# Nanobody mutations against an archaeal Nmd3 N-terminal domain-containing protein

Target: MAELTVPHSDYFEGVLQLRGGTDEIRTWIVKRVKKDGKALITKIKKVRNGHDFYFSDQHYLQSFGKKLKQTFPGVLKASRKLHTQHRVTSKILYRVNVLFKPIPFRKEQIITLRGDKVKLLAFGQTAQIQYEKSGKKKNISLEQLMTARS

Starting nanobody (numbered sequentially, like the target): QVQLVESGGSLVQPGGSLRLSCAASGRTDSISQMGWFRQAPGKEREFVAAILIGFGYTNYADSAKGRFTLSRDNTKNTVYLQMNSLKPDDTAVYYCAASETVTLELWGGDIDYWGQGTQVTVSS

The predicted pose of the binder on its target:
């Protein structure tokens, strides 16, 4: 197993923006990155509704985001922004941002979706809900589920 | 501001044990990491162990693994360093450290708050 060189804490190529989440998810992120041994999290910042994880390798971060979504149900969005132009080489440098919002609800939880009480029966890549009044079942996107109130 | 107060340093024989504690007070809600560094005479201050608040993750220096255990009292903003199987090489001033930012490997330069230190001496 190759040992990674530890970069300075200010070095990063991308940010995983976790919004929401649990101790389980945060612990999983740190342990998985260490286990994979392909990149480092050089620092973690606590923000109002989550944490920002600074990654040493942008390509690893992109693949890691996909694995994170496969492991925990949630909404994933990735983007790349121009960061700077290298002064010596004129090379354009980019930063990768991966936003992940895990589902904050539990199976069987009663939530309010667009004013209706619904029971969350299951979720994975989509969510299955049951309207309390009618008993009708429906599959909705995780993006729609994220608009619900508990 | 955050204040850190260490206690528990003393003289022990090789093979002995000590428990250090560090209590944080003040605006502790901004603290994301707490842990310990040490500085032996004539050496640079070095990382020992840190716990990431809000994570189930504790990081240890190679010299501490297997012998030292860092734990946190979730209700009191206090961390403890249980040191077992102490060696003369463990003789140092132990400093409690806290930061608003977590850095997993080389975080000495990112420390926001330091305690005054507690002396641990391991000798016969």
């Amino acid at each position: 197993m190759a040992e990674l060189t530890v970069p300075h804490s200010d070095y990063f190529e991308g940010v995983l923006q976790l919004r929401g989440g649990t101790d389980e998810i945060r612990t999983w992120i740190v342990k998985r990155v260490k286990k994979d041994g392909k990149a480092l999290i050089t620092k973690i910042k606590k923000v109002r509704n989550g944490h920002d994880f600074y990654f040493s390798d942008q390509h690893y971060l992109q693949s890691f985001g996909k694995k994170l979504k496969q492991t925990f149900p949630g909404v994933l969005k990735a983007s790349r922004k121009l960061h700077t132009q290298h002064r010596v080489t004129s090379k354009i440098l980019y930063r990768v941002n991966v936003l992940f919002k895990p589902i904050p609800f539990r199976k069987e939880q009663i939530i309010t979706l667009r004013g209706d009480k619904v029971k969350l029966l299951a979720f994975g890549q989509t969510a299955q809900i049951q309207y309390e009044k009618s008993g009708k079942k429906k599959n909705i996107s995780l993006e729609q589920l994220m608009t619900a109130r508990s | 501001q955050v204040q850190l107060v260490e206690s528990g340093g003393s003289l022990v024989q090789p093979g002995g044990s000590l428990r250090l504690s560090c209590a944080a007070s003040g605006r502790t809600d901004s603290i994301s990491q707490m842990g310990w560094f040490r500085q032996a005479p004539g050496k640079e201050r070095e990382f020992v162990a840190a716990i990431l608040i809000g994570f189930g993750y504790t990081n240890y220096a190679d010299s501490a693994k297997g012998r030292f255990t860092l734990s946190r009292d979730n209700t009191k903003n206090t961390v403890y360093l249980q040191m077992n199987s102490l060696k003369p090489d463990d003789t140092a001033v132990y400093y409690c450290a806290a930061s608003e930012t977590v850095t997993l490997e080389l975080w000495g330069g990112d420390i926001d708050y330091w305690g005054q230190g507690t002396q641990v001496t391991v000798s016969s």

All structures and binding effects here are model predictions, and experiments might show something different.

## Trial 1: D29Y, F55N and L106I

In the starting nanobody, the initial parent sequence, Asp29 (CDR1) grazed target Lys46 and Leu106 (CDR3) rested on target Val6. Phe55 (CDR2) packed against target Arg26, Val30, Ile44, His51 and Phe53. On this prediction, mutating all three would make binding much weaker. The variant could not be placed reliably. Removing the phenylalanine ring from its largely hydrophobic site was a plausible cause, though the mutations were not separated.

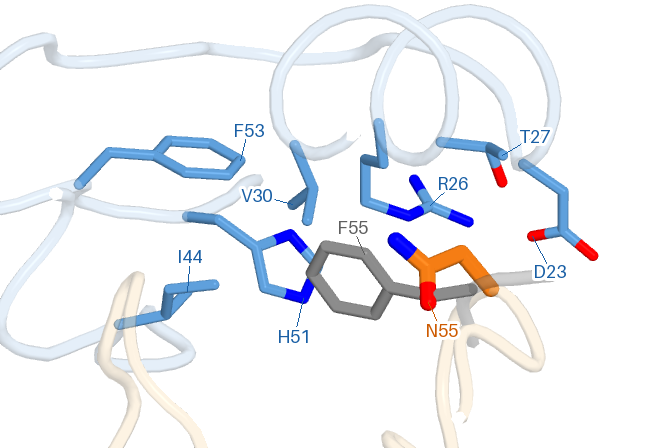
F55N overlaid on the parent's pose near target Arg26, Val30 and Phe53, with the old side chain gray, the new one orange and target residues blue. These views use one predicted model apiece and draw its polar contacts as dashes; the text goes by what most predictions agree on, which may be fewer bonds.

## Trial 2: S32Q

Binder Ser32 (CDR1) made only glancing contact with target Lys46. Modeled with glutamine here, the nanobody appeared to bind less well. Its position on the target became uncertain, which so marginal a contact did not explain.

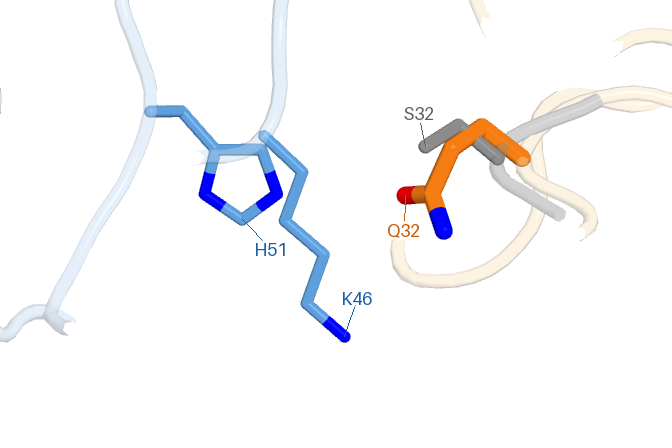
S32Q with target Lys46 and His51.

## Trial 3: F55D, Y57F and N59D

Alongside Phe55 in CDR2, Tyr57 packed on target Val30 and Lys31 and hydrogen-bonded to target Lys34, which binder Asn59 just brushed. Predicted affinity fell sharply relative to the parent sequence, and no dependable pose emerged. Burying a charge at position 55 or losing the Tyr57 hydroxyl could each have contributed.

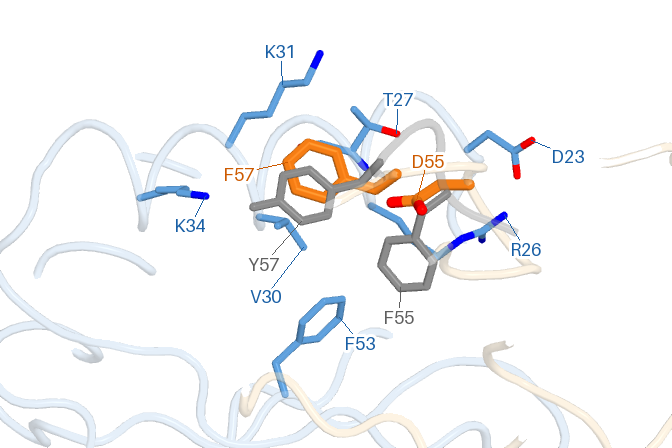
F55D and Y57F overlaid on the parent's pose near target Arg26, Val30, Lys31 and Lys34.

## Trial 4: G56L

Binder Gly56 hydrogen-bonded through its backbone to target Thr27. By this prediction, leucine would leave binding about the same, so it was not kept. Leu56 retained the bond and packed on target Asp23 and Thr27, while binder Leu104 gained contact with target Ile44. There seemed to be room at position 56, but little to gain from laying a hydrocarbon against polar helix residues.

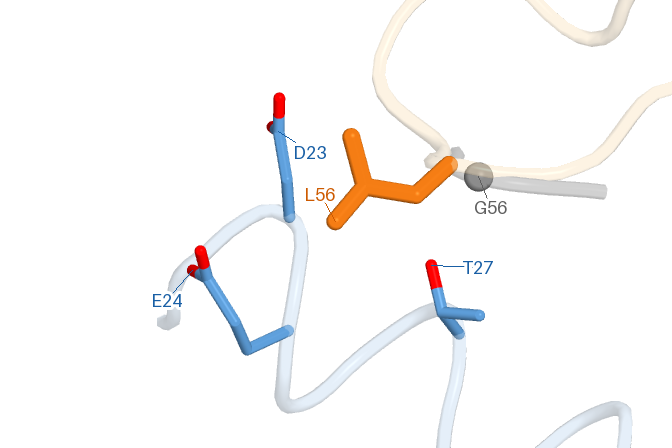
G56L with target Asp23, Glu24 and Thr27.

## Trial 5: G54R

The backbone of binder Gly54 formed a hydrogen bond to target Arg26. Arginine at this position appeared to impair modeled binding severely, leaving no well-defined complex. Any side chain here may crowd the interface or disturb a loop shape that depends on glycine's flexibility.

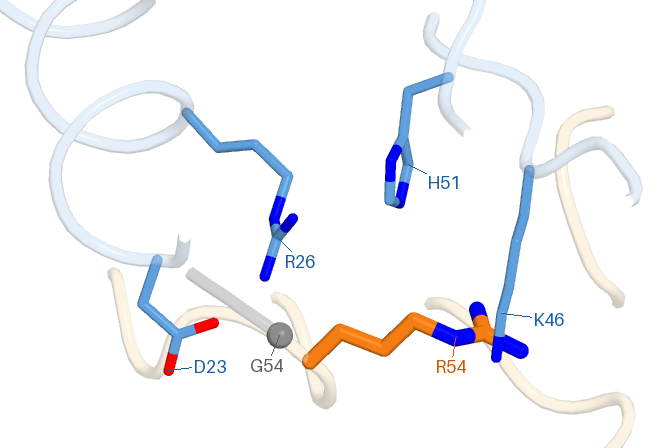
G54R overlaid on the parent's pose near target Asp23, Arg26, Lys46 and His51.

## Trial 6: F55M

This mutation changed only binder Phe55, which lay between the target helix bearing Arg26 and Val30 and the strands bearing Ile44, His51 and Phe53. Computed affinity dropped far below that of the parent sequence, and the docking became unreliable. Methionine is also hydrophobic, so the site probably needed the shape of a flat, rigid ring as well.

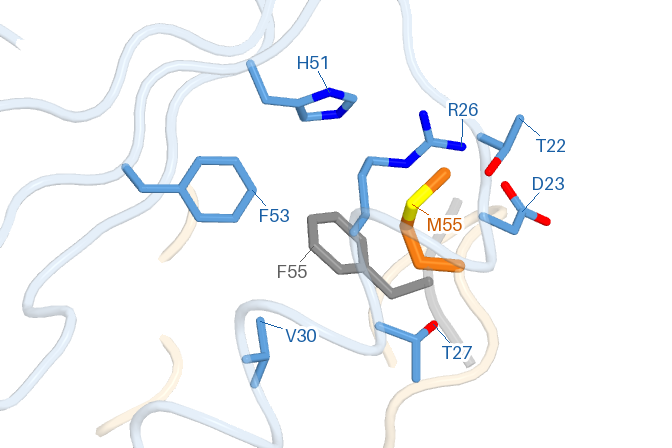
F55M overlaid on the parent's pose near target Arg26, Val30, His51 and Phe53.

## Trial 7: V102I

Binder Val102 (CDR3) packed on target Ile44 and shared a backbone-to-backbone hydrogen bond with it. On this prediction, isoleucine would strengthen binding, and the variant became the parent sequence. Ile102 made the same contacts. Its extra carbon probably improved the packing while preserving the β-branching that suits pairing with a strand.

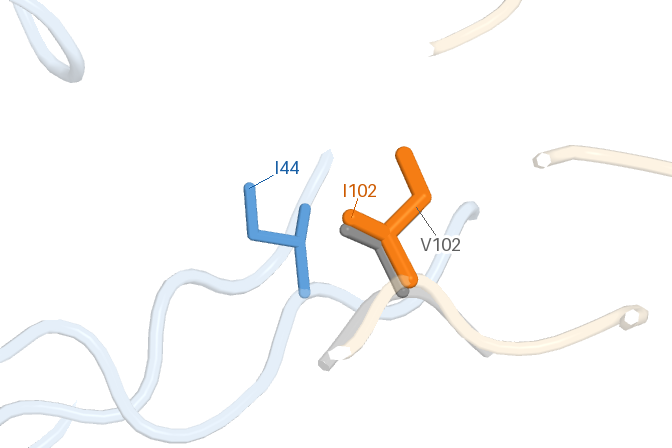
V102I with target Ile44.

## Trial 8: L104F

Binder Leu104 (CDR3) sat against target Val30 and Ile41. The modeled change to phenylalanine appeared to weaken binding. Phe104 kept those contacts and also reached target Ile44, so contacts alone did not explain the loss. The ring may have fitted this aliphatic patch less comfortably than leucine.

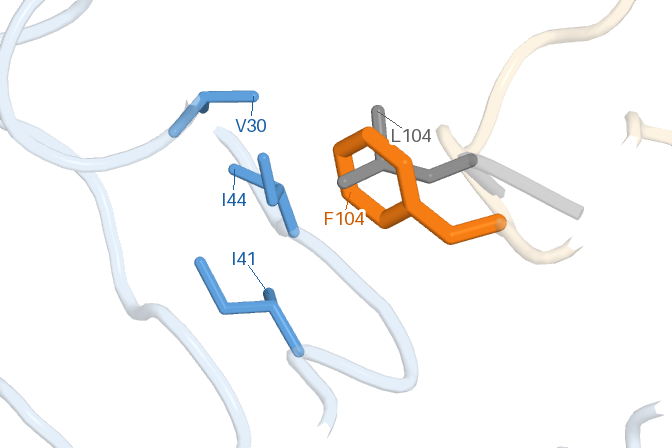
L104F with target Val30, Ile41 and Ile44.

## Trial 9: G54W

Tryptophan replaced binder Gly54, the backbone partner of target Arg26. Predicted affinity decreased greatly relative to the parent sequence, and no convincing binding mode remained. Arginine and tryptophan differ widely in chemistry, so their similar outcomes pointed to limited space or backbone geometry.

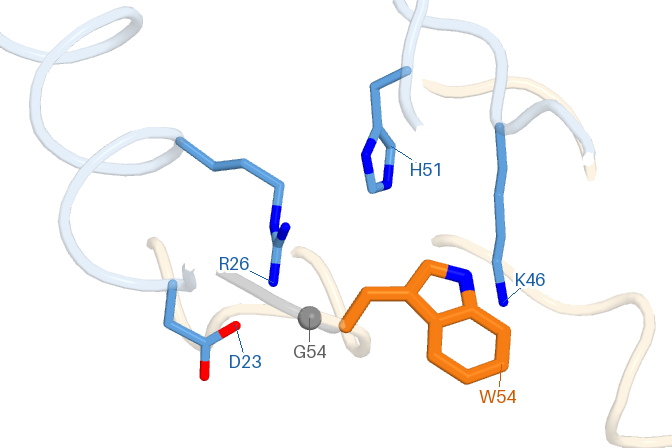
G54W overlaid with target Asp23, Arg26, Lys46 and His51.

## Trial 10: T103Y

In the parent sequence, Thr103 (CDR3) only skimmed target Ser9, Thr42 and Lys43. Tyrosine was predicted to make binding stronger and was carried forward with Ile102. Tyr103 packed on target Ser9 and Lys43, suggesting that a longer side chain could cover surface that threonine hardly reached.

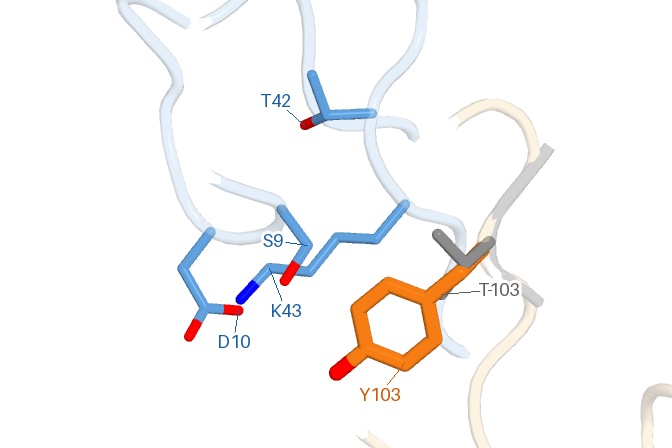
T103Y with target Ser9, Asp10, Thr42 and Lys43.

## Trial 11: Y103R

Binder Tyr103, lying against target Ser9 and Lys43, was changed to arginine. Modeled binding appeared essentially unaffected, and tyrosine stayed. Arg103 hydrogen-bonded to the backbones of target Ser9 and Thr42, formed a salt bridge with Asp10 and packed on Lys43. Repulsion from that lysine and the cost of shedding water may have offset the new bonds.

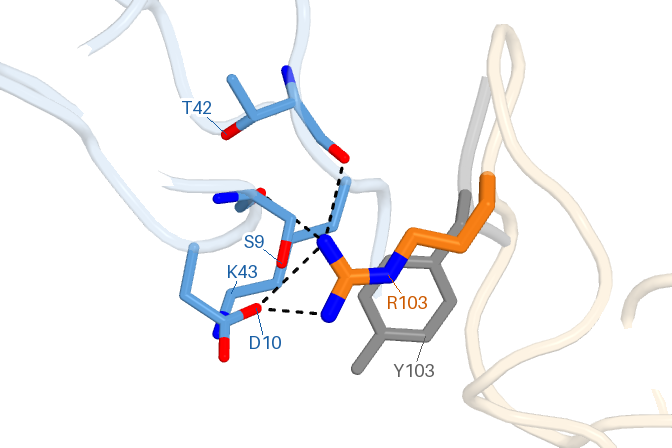
Y103R with target Ser9, Asp10, Thr42 and Lys43.

## Trial 12: F55Y

This mutation added a hydroxyl to binder Phe55, in its site among target Arg26, Val30, Ile44, His51 and Phe53. Computed affinity decreased relative to the parent sequence. Tyr55 kept most of the packing and made a backbone hydrogen bond to target Thr27, but lost His51. Binder Gly54 and Gly56 also lost their hydrogen bonds, suggesting that the hydroxyl shifted the loop in a site sized for phenylalanine.

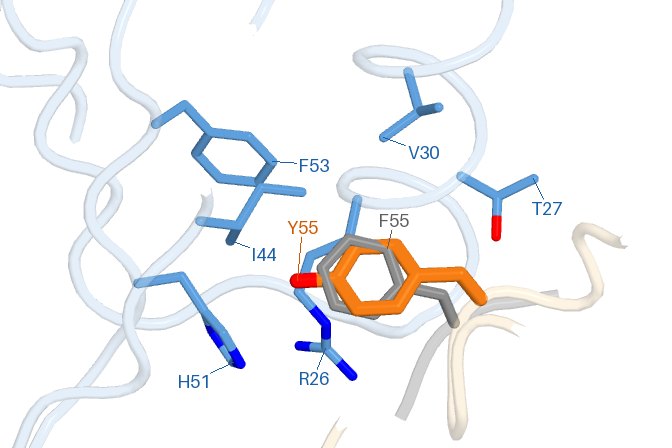
F55Y with target Arg26, Thr27, Val30, Ile44, His51 and Phe53.

## Trial 13: G54V, Y103F and L104V

Binder Gly54 bonded to target Arg26, Tyr103 packed on target Ser9 and Lys43, and Leu104 on target Val30 and Ile41. On this prediction, the three mutations would weaken binding greatly. The complex could not be modeled with confidence. Earlier results made the loss of glycine a likely cause, but the shorter Val104 or the missing hydroxyl at 103 could also have mattered.

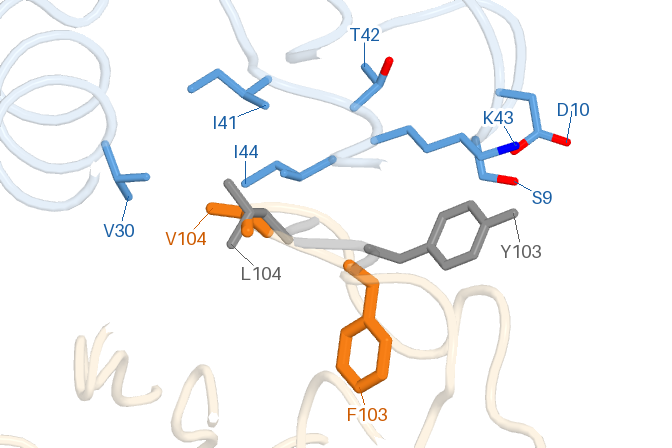
L104V and Y103F with target Ser9, Val30, Ile41 and Lys43.

## Trial 14: I102W

Binder Ile102 met target Ile44 through both backbone and side chain. Tryptophan appeared to impair modeled binding severely. Trp102 kept these contacts and reached target Lys46 and His51, while binder Tyr57 and Leu104 gained packing on target Lys34 and Ile44, respectively. However, binder Phe55 lost target His51, and both flanking glycines lost their hydrogen bonds. The bulky indole probably pushed CDR2 out of place.

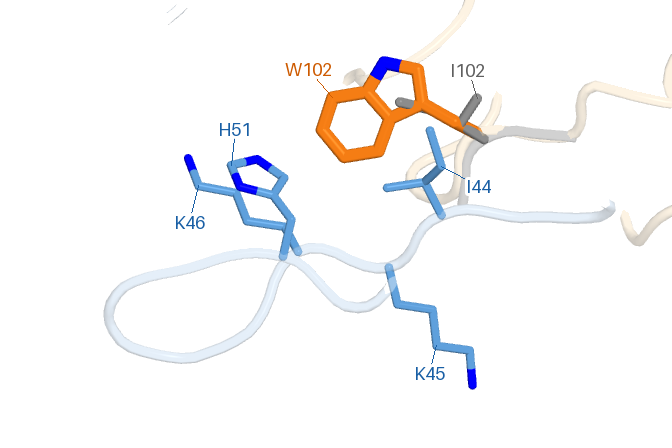
I102W with target Ile44, Lys45, Lys46 and His51.

## Trial 15: L104Q

Glutamine replaced binder Leu104, which covered target Val30 and Ile41. Predicted affinity was far lower than for the parent sequence. Gln104 gained a backbone-to-backbone hydrogen bond with target Thr42 but lost the packing. A polar amide was probably a poor substitute for leucine's close hydrophobic fit.

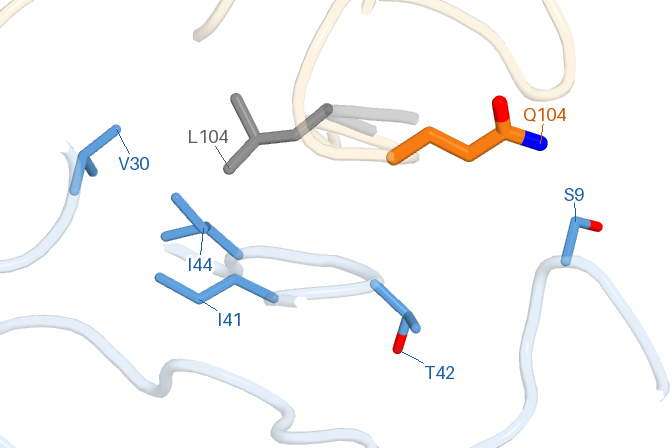
L104Q with target Val30, Ile41 and Thr42.

## Trial 16: Y103R, L106S and G109K

In the parent's CDR3, Tyr103 packed on target Ser9 and Lys43, Leu106 now lay on target Ser9, and Gly109 had no consistent partner. Together the mutations were predicted to strengthen binding, and all three entered the parent sequence.

Arg103 made the same contacts as in trial 11, and Ser106 had no lasting contact. Lys109 hydrogen-bonded to target Ser9 and formed a salt bridge with Asp10, while binder Tyr57 gained packing on target Lys34. Because Y103R alone had made little difference, the gain probably involved one or both of the other mutations. Added positive charge beside target Asp10 was a plausible explanation, but it was not isolated.

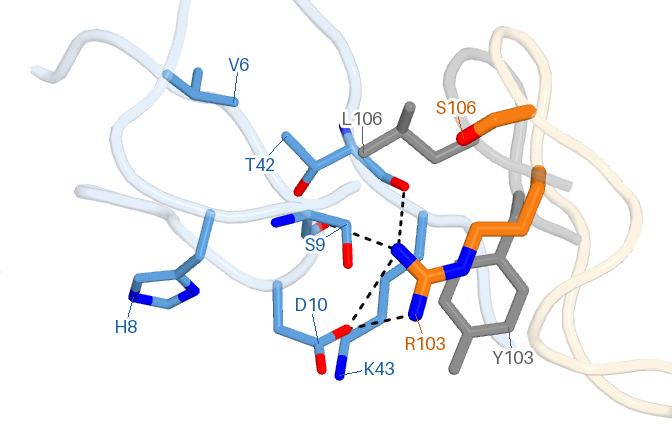
Y103R and L106S with target Val6, Ser9, Asp10, Thr42 and Lys43.

## Trial 17: F55Y, T101F and E105N

Binder Phe55 occupied its site around target Val30 and Phe53, and Thr101 (CDR3) packed on target Lys43. Binder Glu105 now formed a salt bridge with target Lys34 and rested on Leu40. The modeled triple mutation appeared to damage binding heavily, and its pose was uncertain. F55Y had already been unfavorable alone. Removing the salt bridge or adding bulk at 101 may have deepened the loss.

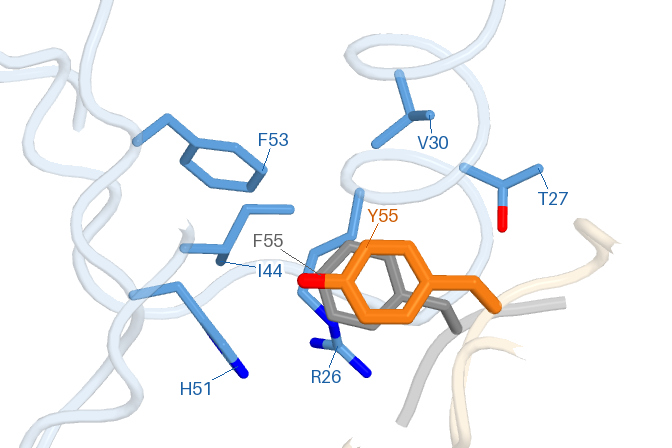
F55Y with target Arg26, Val30, Ile44, His51 and Phe53.

## Final design

The best design came from trial 16 and differed from the start by V102I, T103R, L106S and G109K. It had a confidently modeled interface and was predicted to bind far better than the starting nanobody.

Final nanobody: QVQLVESGGSLVQPGGSLRLSCAASGRTDSISQMGWFRQAPGKEREFVAAILIGFGYTNYADSAKGRFTLSRDNTKNTVYLQMNSLKPDDTAVYYCAASETIRLESWGKDIDYWGQGTQVTVSS

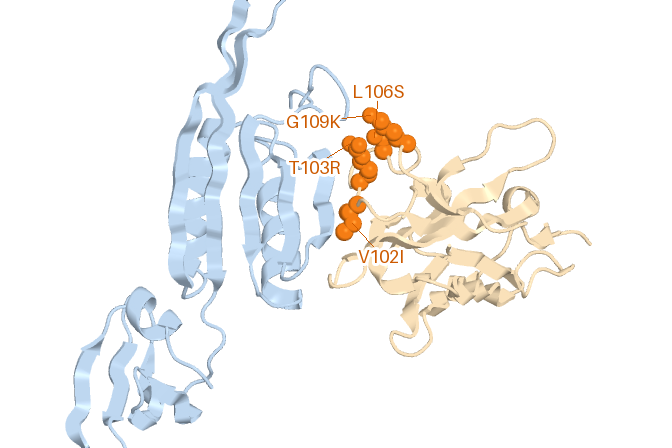
The final complex, with the target pale blue, the binder pale orange and side chains that differ from the start as orange spheres.

## What the predictions favor

In CDR2, the predictions favored phenylalanine at 55, seated among target Arg26, Val30, Ile44, His51 and Phe53, and glycine at 54, bonded to target Arg26. Position 56 tolerated leucine with its backbone bond to target Thr27 intact. Binder Tyr57 covered target Val30, Lys31 and Lys34, though it was never changed alone.

In CDR3, they favored medium-sized aliphatic side chains: isoleucine at 102, paired with target Ile44, and leucine at 104, against target Val30. Position 103 suited a long side chain, tyrosine or arginine, reaching target Ser9 and Lys43. The best design placed Arg103 and Lys109 by target Asp10, had serine at 106, and retained Glu105 opposite target Lys34.

The predictions argued against side chains at binder position 54, replacements for Phe55, glutamine at 32 or 104, and large rings at 102 or 104. Extra contacts were a poor guide on this target, especially when they came at the expense of the CDR2 backbone hydrogen bonds.